# Tuning a minibinder against a YecA family protein

Target, a YecA family protein from Oxalobacter (possibly one domain of it): MSENNQNEKDNESILSDLDDFLNFNDQSAKLTDKQMDALERYLDAHAAQNAMHLEVLDGFLCALITSPSPVSPEEYLPYIFGGKMPEFKNQEEADEIMGALKQHWEYIESVLKRNNEYYPFLYADPDGKCSANEWAYGFILGMDLRRDAWKEMVETSKQEGLLTPILKLYSEYIPEVSGCQQIPAEEREEIVTTIVSNLPKIYDHFEEQREKNRKSSPLH

Starting minibinder, 85 residues: MIRKRDGFSSSFDPFKNLSPEEEKKLEQLYKLAHEYIKNKKNGKDPEPLEEILEKFKELKEEFFKDNPPMSFFLDPLEFFMLIFF

Structure prediction before any mutation:
Amino acid sequence: MSENNQNEKDNESILSDLDDFLNFNDQSAKLTDKQMDALERYLDAHAAQNAMHLEVLDGFLCALITSPSPVSPEEYLPYIFGGKMPEFKNQEEADEIMGALKQHWEYIESVLKRNNEYYPFLYADPDGKCSANEWAYGFILGMDLRRDAWKEMVETSKQEGLLTPILKLYSEYIPEVSGCQQIPAEEREEIVTTIVSNLPKIYDHFEEQREKNRKSSPLH
Amino acid sequence: MIRKRDGFSSSFDPFKNLSPEEEKKLEQLYKLAHEYIKNKKNGKDPEPLEEILEKFKELKEEFFKDNPPMSFFLDPLEFFMLIFF
């Protein structure tokens, strides 16, 4: 009497196919190489005005996305573009650059909300080695926009150390303050790997708070 | 994603064009930040830490008055001082 096992396998396969379909439709698309190149060129053209480059931007967006409460474009866009709202040659450029930002944001968010690992955008030197210090700087800057909540996380989750690898990379970035010695290459690789593992956990840490904020606001 | 840094991309360095007077203020800010972190690590009482932090904030505001890009670098430093371990 093994008909139930065969029927159960067939039903599970059908349900798995439906789940794959629904998950596929729910996941936002990565930037294409052309979109990423256009965003990079725009940002680099404004570097003299202190616009972020892609690595800083990526860390910054990850912090905003994982944050317990939404940060509005009016708050975060000046940080990306050097202290002021962005200026565009025409509507086509505005749509292209702002569209790329939105699409990248939505991609990161779609990965993290599924409890998947998001691999940070990092610049590498000619030998293929990444420092990741500027990614960590961008993350710290994004945390500062919701300073109280992130300080509370550090204080209540100290033993877990979810932010420790980010703080260590930032410490190396400001050695005059931190006294941090140069991180060895093997240790840096481990630090970056730990950040990848920690990002969905950081996202999940604040998910309960994000849920409470949505439920409590309109029905009280 | 990893991408090679090409020769056309400038380093992200908002402090590269500081006047000598601004460099001295930045040096003072870094000294205050280092002192704060050192004292916090050594378990100092809250009152000395608050005094250092207030001096840091005063000098930061003097340095930043009309320079928002500088605040984007020094505000995260202030925040780091508060959460550093």

The site has three main parts. The binder's first strand pairs with a target strand running from Phe121 to Ala124. Its third helix lies along a largely nonpolar target surface including Tyr137, Leu141, Met143 and Tyr170, with the charged Asp144 and Arg147 alongside. Its first helix rests against target Glu176 and Val177.

All structures and effects here come from comparing computed predictions, and none is measured. Each round modifies the template, meaning the best design so far.

## Round 1: I2M, P69L, D75I

Binder Ile2, in the strand, touches target Cys130. In the third helix, Pro69 meets target Asn50, while Asp75 sits near target Asp144 and hydrogen bonds through its backbone to Arg147. After these substitutions, the binder is predicted to bind more loosely.

Met2 loses the contact with target Cys130, and Leu69 adds target Gly82. Ile75 removes a like-charge pairing and reaches target Leu141, but the backbone bond disappears. The losses may outweigh the added packing.

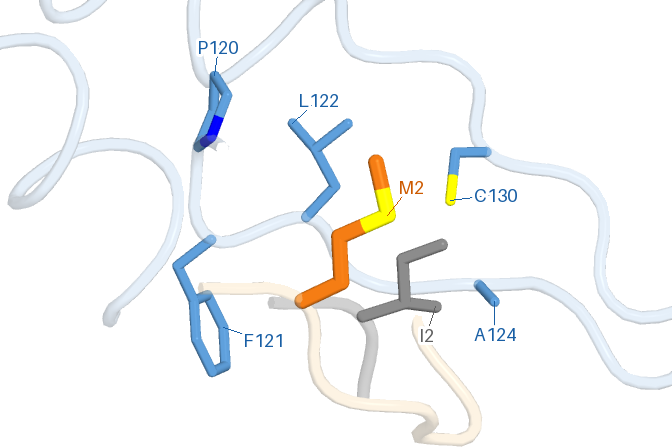
I2M near target Pro120, Leu122 and Cys130, with the old side chain gray, the new one orange and target residues blue. Dashes in these pictures mark polar contacts in a single prediction; a bond that most other predictions lack is treated as absent in the text.

## Round 2: S9V, P14L, P76F

Binder loop residues Ser9 and Pro14 make little contact, while Pro76 in the third helix rests on target Leu141. This variant is expected to bind much more weakly than the template.

Val9 grazes target His53, and Leu14 meets target Asn50. Phe76 reaches target Tyr137, Ile140 and Tyr170, but other contacts along its helix are lost, so the ring may be too bulky.

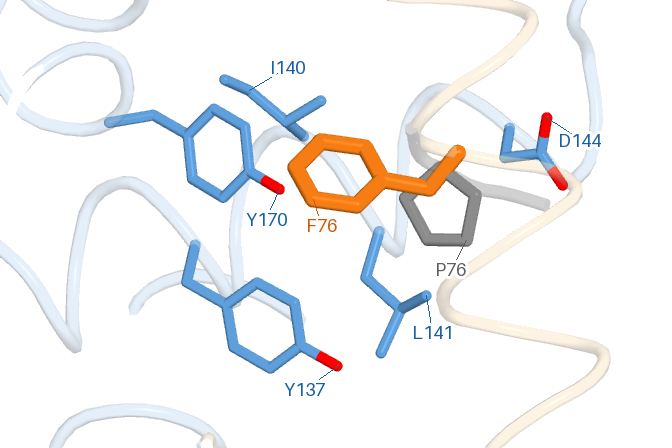
P76F among target Tyr137, Ile140, Leu141 and Tyr170.

## Round 3: F72Y, I83L

In the binder's third helix, Phe72 covers target Pro78, Tyr79, Gly82 and Gly83, and Ile83 touches target Lys151, Val154 and Leu167. The model estimates that the pair diminishes binding.

Tyr72 loses target Gly82 and a backbone hydrogen bond to Tyr137, while Leu83 loses target Leu167. The added hydroxyl may suit this patch poorly, though either substitution could be responsible.

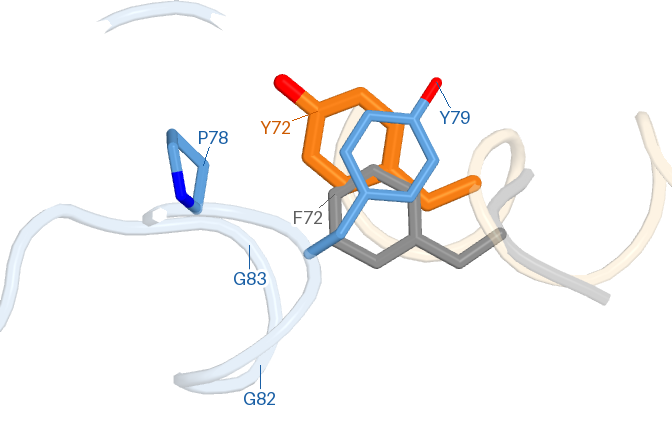
F72Y beside target Pro78, Tyr79, Gly82 and Gly83.

## Round 4: F12W, F79V, L82F

Binder loop residue Phe12 touches target Val56 and Tyr137. In the third helix, Phe79 lies against target Met143, Asp144 and Arg147, and Leu82 skims target Arg147 and Lys151. In the prediction, this set underperforms the template.

Trp12 extends to target Ala51, Met52 and His53, and the Phe82 backbone bonds to target Lys151. Val79 gains target Ile140 but loses Met143 and Arg147, suggesting that valine is too short.

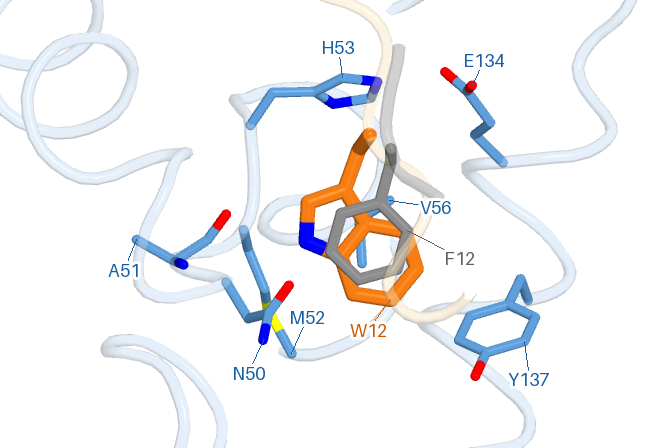
F12W near target Ala51, Met52, His53, Val56 and Tyr137.

## Round 5: M1S, I2S

Binder Met1 lies on target Phe121 and pairs its backbone with Tyr119, Pro120 and Leu122. Its neighbor Ile2 touches target Cys130. With both replaced, predicted binding is about as before, and the template stays.

Ser1 keeps the backbone pairing with target Leu122, while Ser2 makes only glancing contact. The two nonpolar side chains appear dispensable.

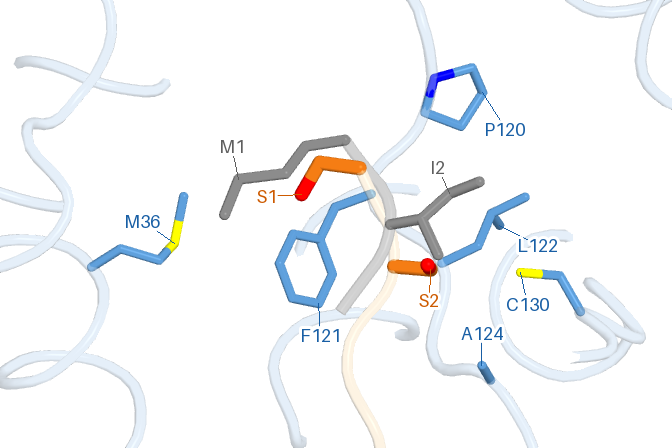
M1S and I2S beside target Phe121, Leu122 and Cys130.

## Round 6: M1F, A33P, F72Q

Binder Met1 touches target Phe121, Ala33 in the first helix touches target Val177, and Phe72 covers the patch around target Tyr79. The variant is expected to show weaker binding than the template.

Phe1 adds target Lys30, Tyr107 and Tyr118, but Gln72 leaves its patch for target Asn50. Pro33 keeps target Val177 while binder His34 loses it. Lost aromatic packing and a helix strained by proline are both plausible causes.

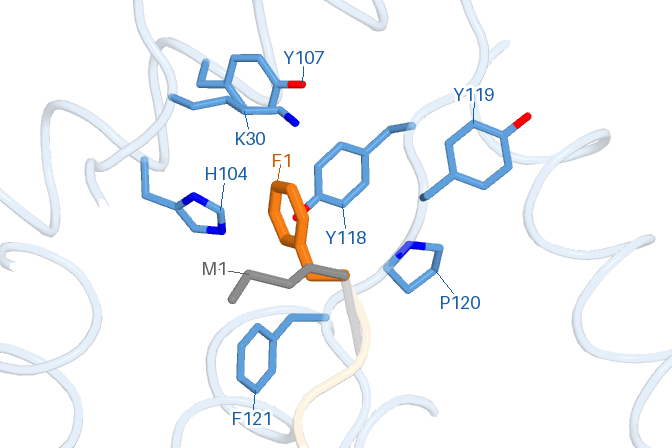
M1F among target Lys30, Tyr107, Tyr118 and Phe121.

## Round 7: R3A, E78L, L82M

Binder Arg3, in the strand, forms salt bridges with target Asp37 and Glu40. In the third helix, binder Glu78 forms one with target Arg147, which binder Leu82 also brushes. The model estimates that these substitutions sharply diminish binding.

Those bridges vanish, the strand loses part of its pairing, and neither Leu78 nor Met82 holds a steady contact. Losing complementary charges probably matters, though the two sites cannot be separated here.

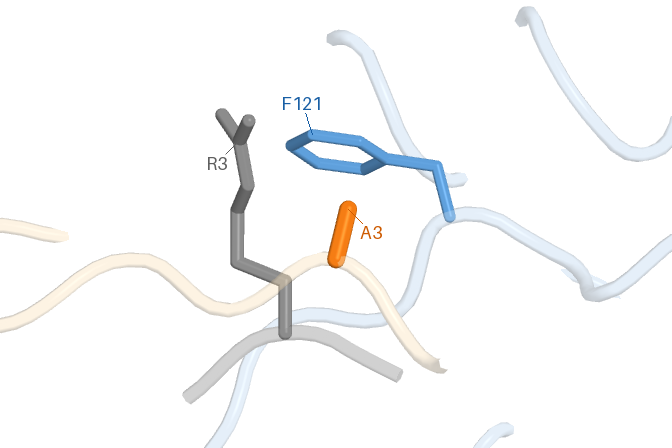
R3A beside target Phe121, with the old binder overlaid on the new pose.

## Round 8: Y30H, F79Y, F85Y

Binder Tyr30, in the first helix, touches target Glu176 and Val177. Phe79 lies on target Met143, Asp144 and Arg147, and the terminal Phe85 meets target Val154 and Lys158. This set falls far below the template in predicted binding.

His30 retains only target Val177, and Tyr85 disengages. Tyr79 loses target Asp144 and bonds to the Arg147 backbone, which may not repay the cost of taking a hydroxyl out of water.

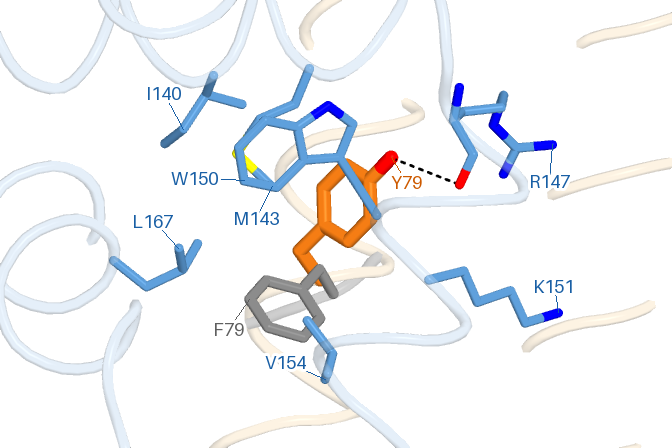
F79Y near target Met143, Arg147 and Trp150, with the old binder overlaid on the new pose.

## Round 9: M1Q, F79Y

Binder Met1 again starts on target Phe121, and Phe79 on target Met143, Asp144 and Arg147. After these substitutions, the binder is predicted to bind far more loosely.

Gln1 keeps most contacts and bonds to target Tyr118. Tyr79 bonds to the backbones of target Arg147 and Lys151 and trades Asp144 for Trp150. Since position 1 tolerates serine, F79Y is the likelier cause, despite its new hydrogen bonds.

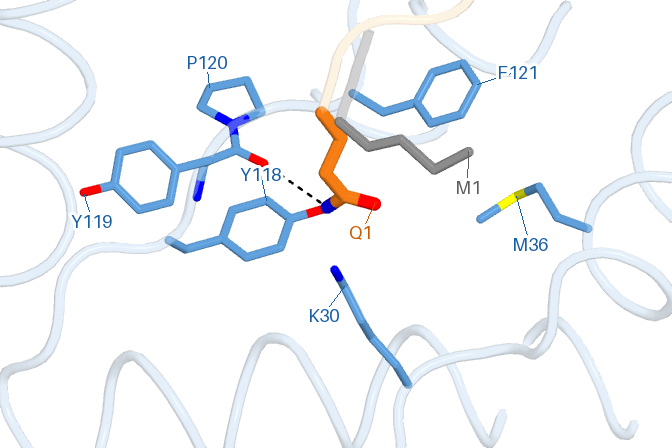
M1Q beside target Tyr118, Tyr119, Pro120 and Phe121.

## Round 10: R3E, Y30A, A33L

Binder Arg3 pairs with target Asp37 and Glu40, while binder Tyr30 and Ala33 both touch target Val177. Much weaker binding than the template's is expected of this variant.

The model cannot place the binder reliably, so there are no new contacts to interpret. Repulsion between Glu3 and the target's acids is a reasonable guess, perhaps compounded by disrupted packing on the first helix.

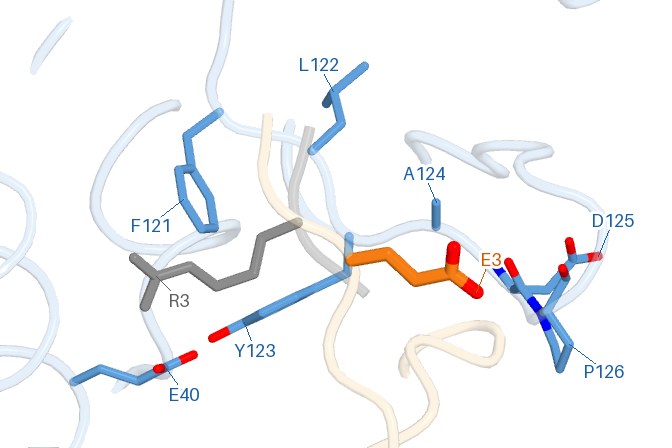
R3E with target Glu40, Phe121 and Tyr123.

## Round 11: I37V, P76A

Binder Ile37, in the first helix, grazes target Val177, and Pro76 rests on target Leu141. The model estimates that this pair boosts binding, and both substitutions enter the template.

Val37 still only grazes its partner. Ala76 settles against target Tyr137, binder Phe72 picks up target Leu141, and binder Pro68 meets target Gly83. Small, helix-friendly alanine may let the third helix seat better, though its effect is not isolated.

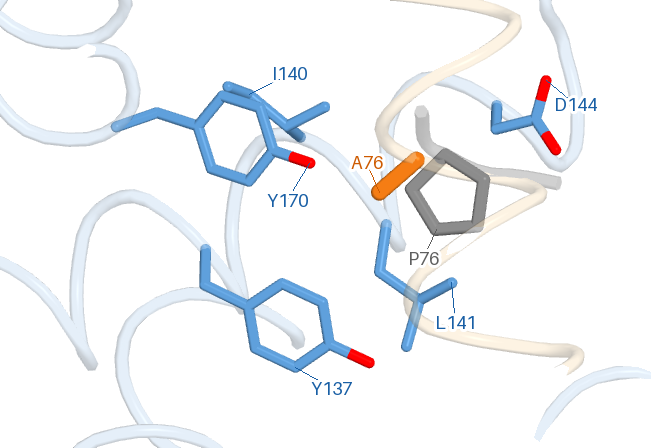
P76A among target Tyr137, Leu141 and Tyr170.

## Round 12: F12Y, A76K, F79R

Binder Phe12 now touches target Glu134 and Tyr137, and Ala76 shares that tyrosine. Binder Phe79 contacts target Met143, Asp144, Arg147 and Trp150. As modelled, the set underperforms the template by a wide margin.

The binder shifts and Tyr12 loses steady contact. Lys76 lies among target Tyr137, Tyr170 and Tyr173, while Arg79 forms a salt bridge with target Asp144. Long, charged side chains seem a poor replacement for the nonpolar packing here.

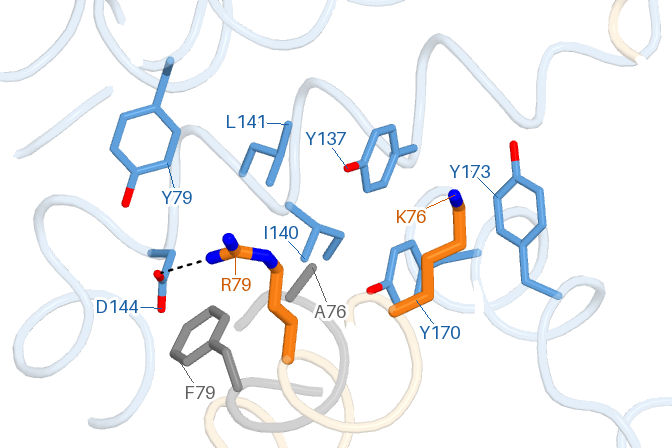
F79R and A76K near target Tyr137, Leu141, Asp144 and Tyr170.

## Round 13: R5Q, P69W, A76P

Binder Arg5, just past the strand, touches target Tyr123 and forms a salt bridge with Glu134. Binder Pro69 and Ala76 meet target Asn50 and Tyr137, respectively. After these changes, predicted binding is looser.

Gln5 loses the bridge, and Trp69 finds no additional partner. Pro76 returns to target Leu141, and the contacts that binder Pro68 and Phe72 gained in round 11 disappear, consistent with a preference for alanine.

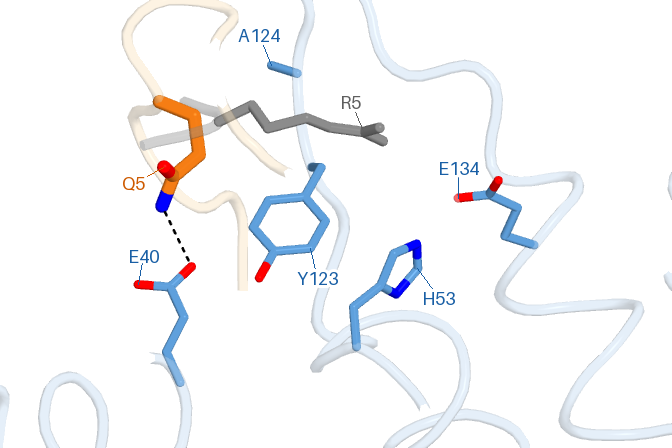
R5Q beside target Tyr123 and Glu134.

## Round 14: F12M, A33L, A76N

Binder Phe12 and Ala76 both touch target Tyr137, and Ala33 sits on target Val177. The variant is expected to bind far more weakly than the template.

Met12 preserves the old contacts, but the binder shifts. Leu33 only skims target Val177, and Asn76 leaves target Tyr137 to bond with Arg147. Both alanine positions may need to stay small.

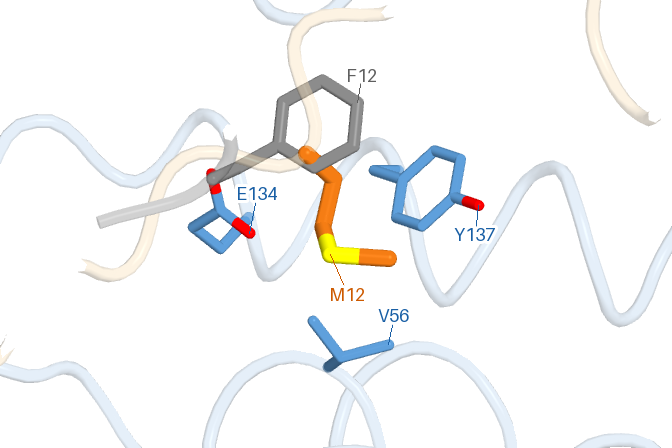
F12M near target Val56, Glu134 and Tyr137, with the old binder overlaid on the new pose.

## Round 15: R5D, P69G, I83L

Binder Arg5 pairs with target Glu134, Pro69 touches target Asn50, and Ile83 meets target Lys151, Val154 and Leu167. The model estimates essentially unchanged binding, so the template stays.

Asp5 loses the bridge and Gly69 makes only light contact, while Leu83 keeps the same partners. The bridge therefore looks dispensable, which points toward A76P or P69W in round 13. Likewise, F72Y becomes the stronger suspect in round 3.

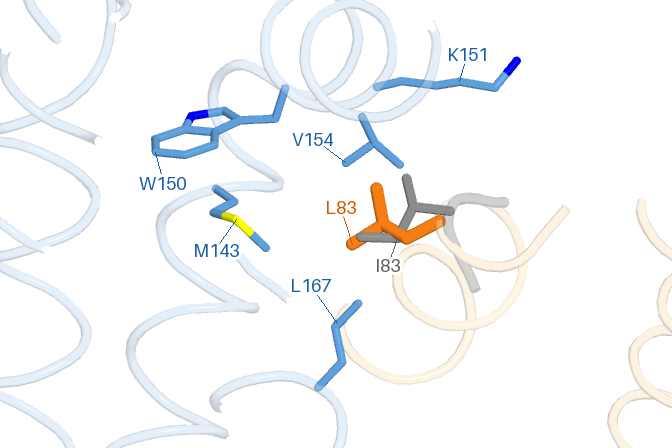
I83L among target Lys151, Val154 and Leu167.

## Round 16: K4Y, F85S

Binder Lys4, in the strand, brushes target Tyr123 and Ala124, and binder Phe85 now has no steady partner. This pair roughly matches the template in predicted binding and is not carried forward.

Tyr4 rests on target Ala124 and Gly128, while Ser85 stays free. Both positions appear peripheral.

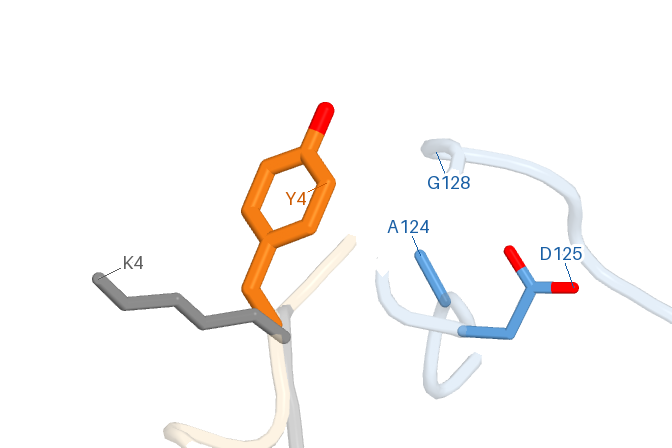
K4Y beside target Ala124, Asp125 and Gly128.

## Round 17: Y30F, P68A, F79M

Binder Tyr30 touches target Ile174 and Val177. In the third helix, Pro68 meets target Gly83, and Phe79 contacts target Met143, Asp144, Arg147 and Trp150. After these substitutions, the binder is predicted to bind more tightly, and all three enter the template.

Phe30 keeps its partners and adds target Glu176, while Ala68 only brushes target Gly82. Met79 exchanges target Trp150 for Ile140 and retains the rest. Its flexible, nonpolar chain may fit this surface better than a rigid ring, but the gain belongs to the set.

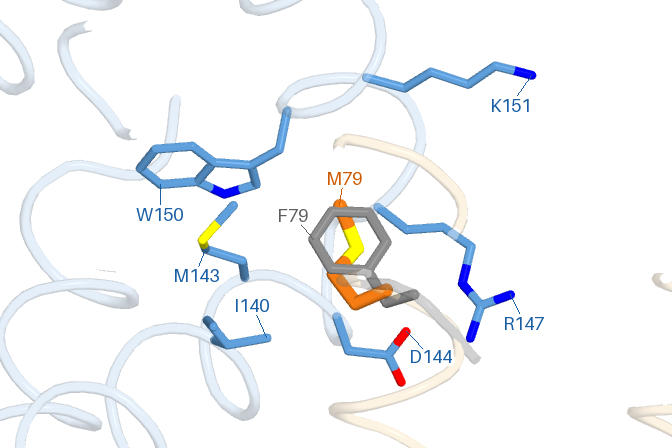
F79M among target Ile140, Met143, Asp144 and Arg147.

## What this target wants

The best design comes from round 17. It carries Y30F, I37V, P68A, P76A and F79M, has a confidently modelled interface, and is predicted to bind far better than the start.

Final sequence: MIRKRDGFSSSFDPFKNLSPEEEKKLEQLFKLAHEYVKNKKNGKDPEPLEEILEKFKELKEEFFKDNAPMSFFLDALEMFMLIFF

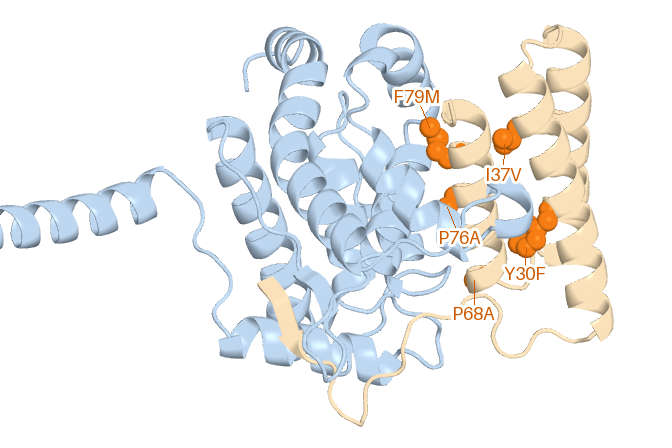
The final complex, with the target pale blue, the binder pale orange and side chains that differ from the start as orange spheres.

The predictions favor a largely nonpolar face on the binder's third helix: Phe72 by target Tyr79, a small Ala76 against target Tyr137, and Met79 by target Ile140 and Met143. Binder Phe73 and Phe80, never varied, cover target Tyr170 and Ile174, and position 83 appears to accept isoleucine or leucine.

They also favor keeping the strand pairing, binder Arg3 facing target Asp37 and Glu40, and possibly binder Glu78 facing target Arg147. Near target Val177, the preferred design has a nonpolar ring at binder position 30 and alanine at 33. Binder side chains 1, 2, 4, 5 and 85 seem more forgiving.

Because every round combines substitutions, these preferences are inferences. On that basis, the predictions argue against losing the positive charge at binder position 3, adding polarity at 72, going beyond alanine at 33 or 76, or placing a short, charged or hydroxyl-bearing side chain at 79.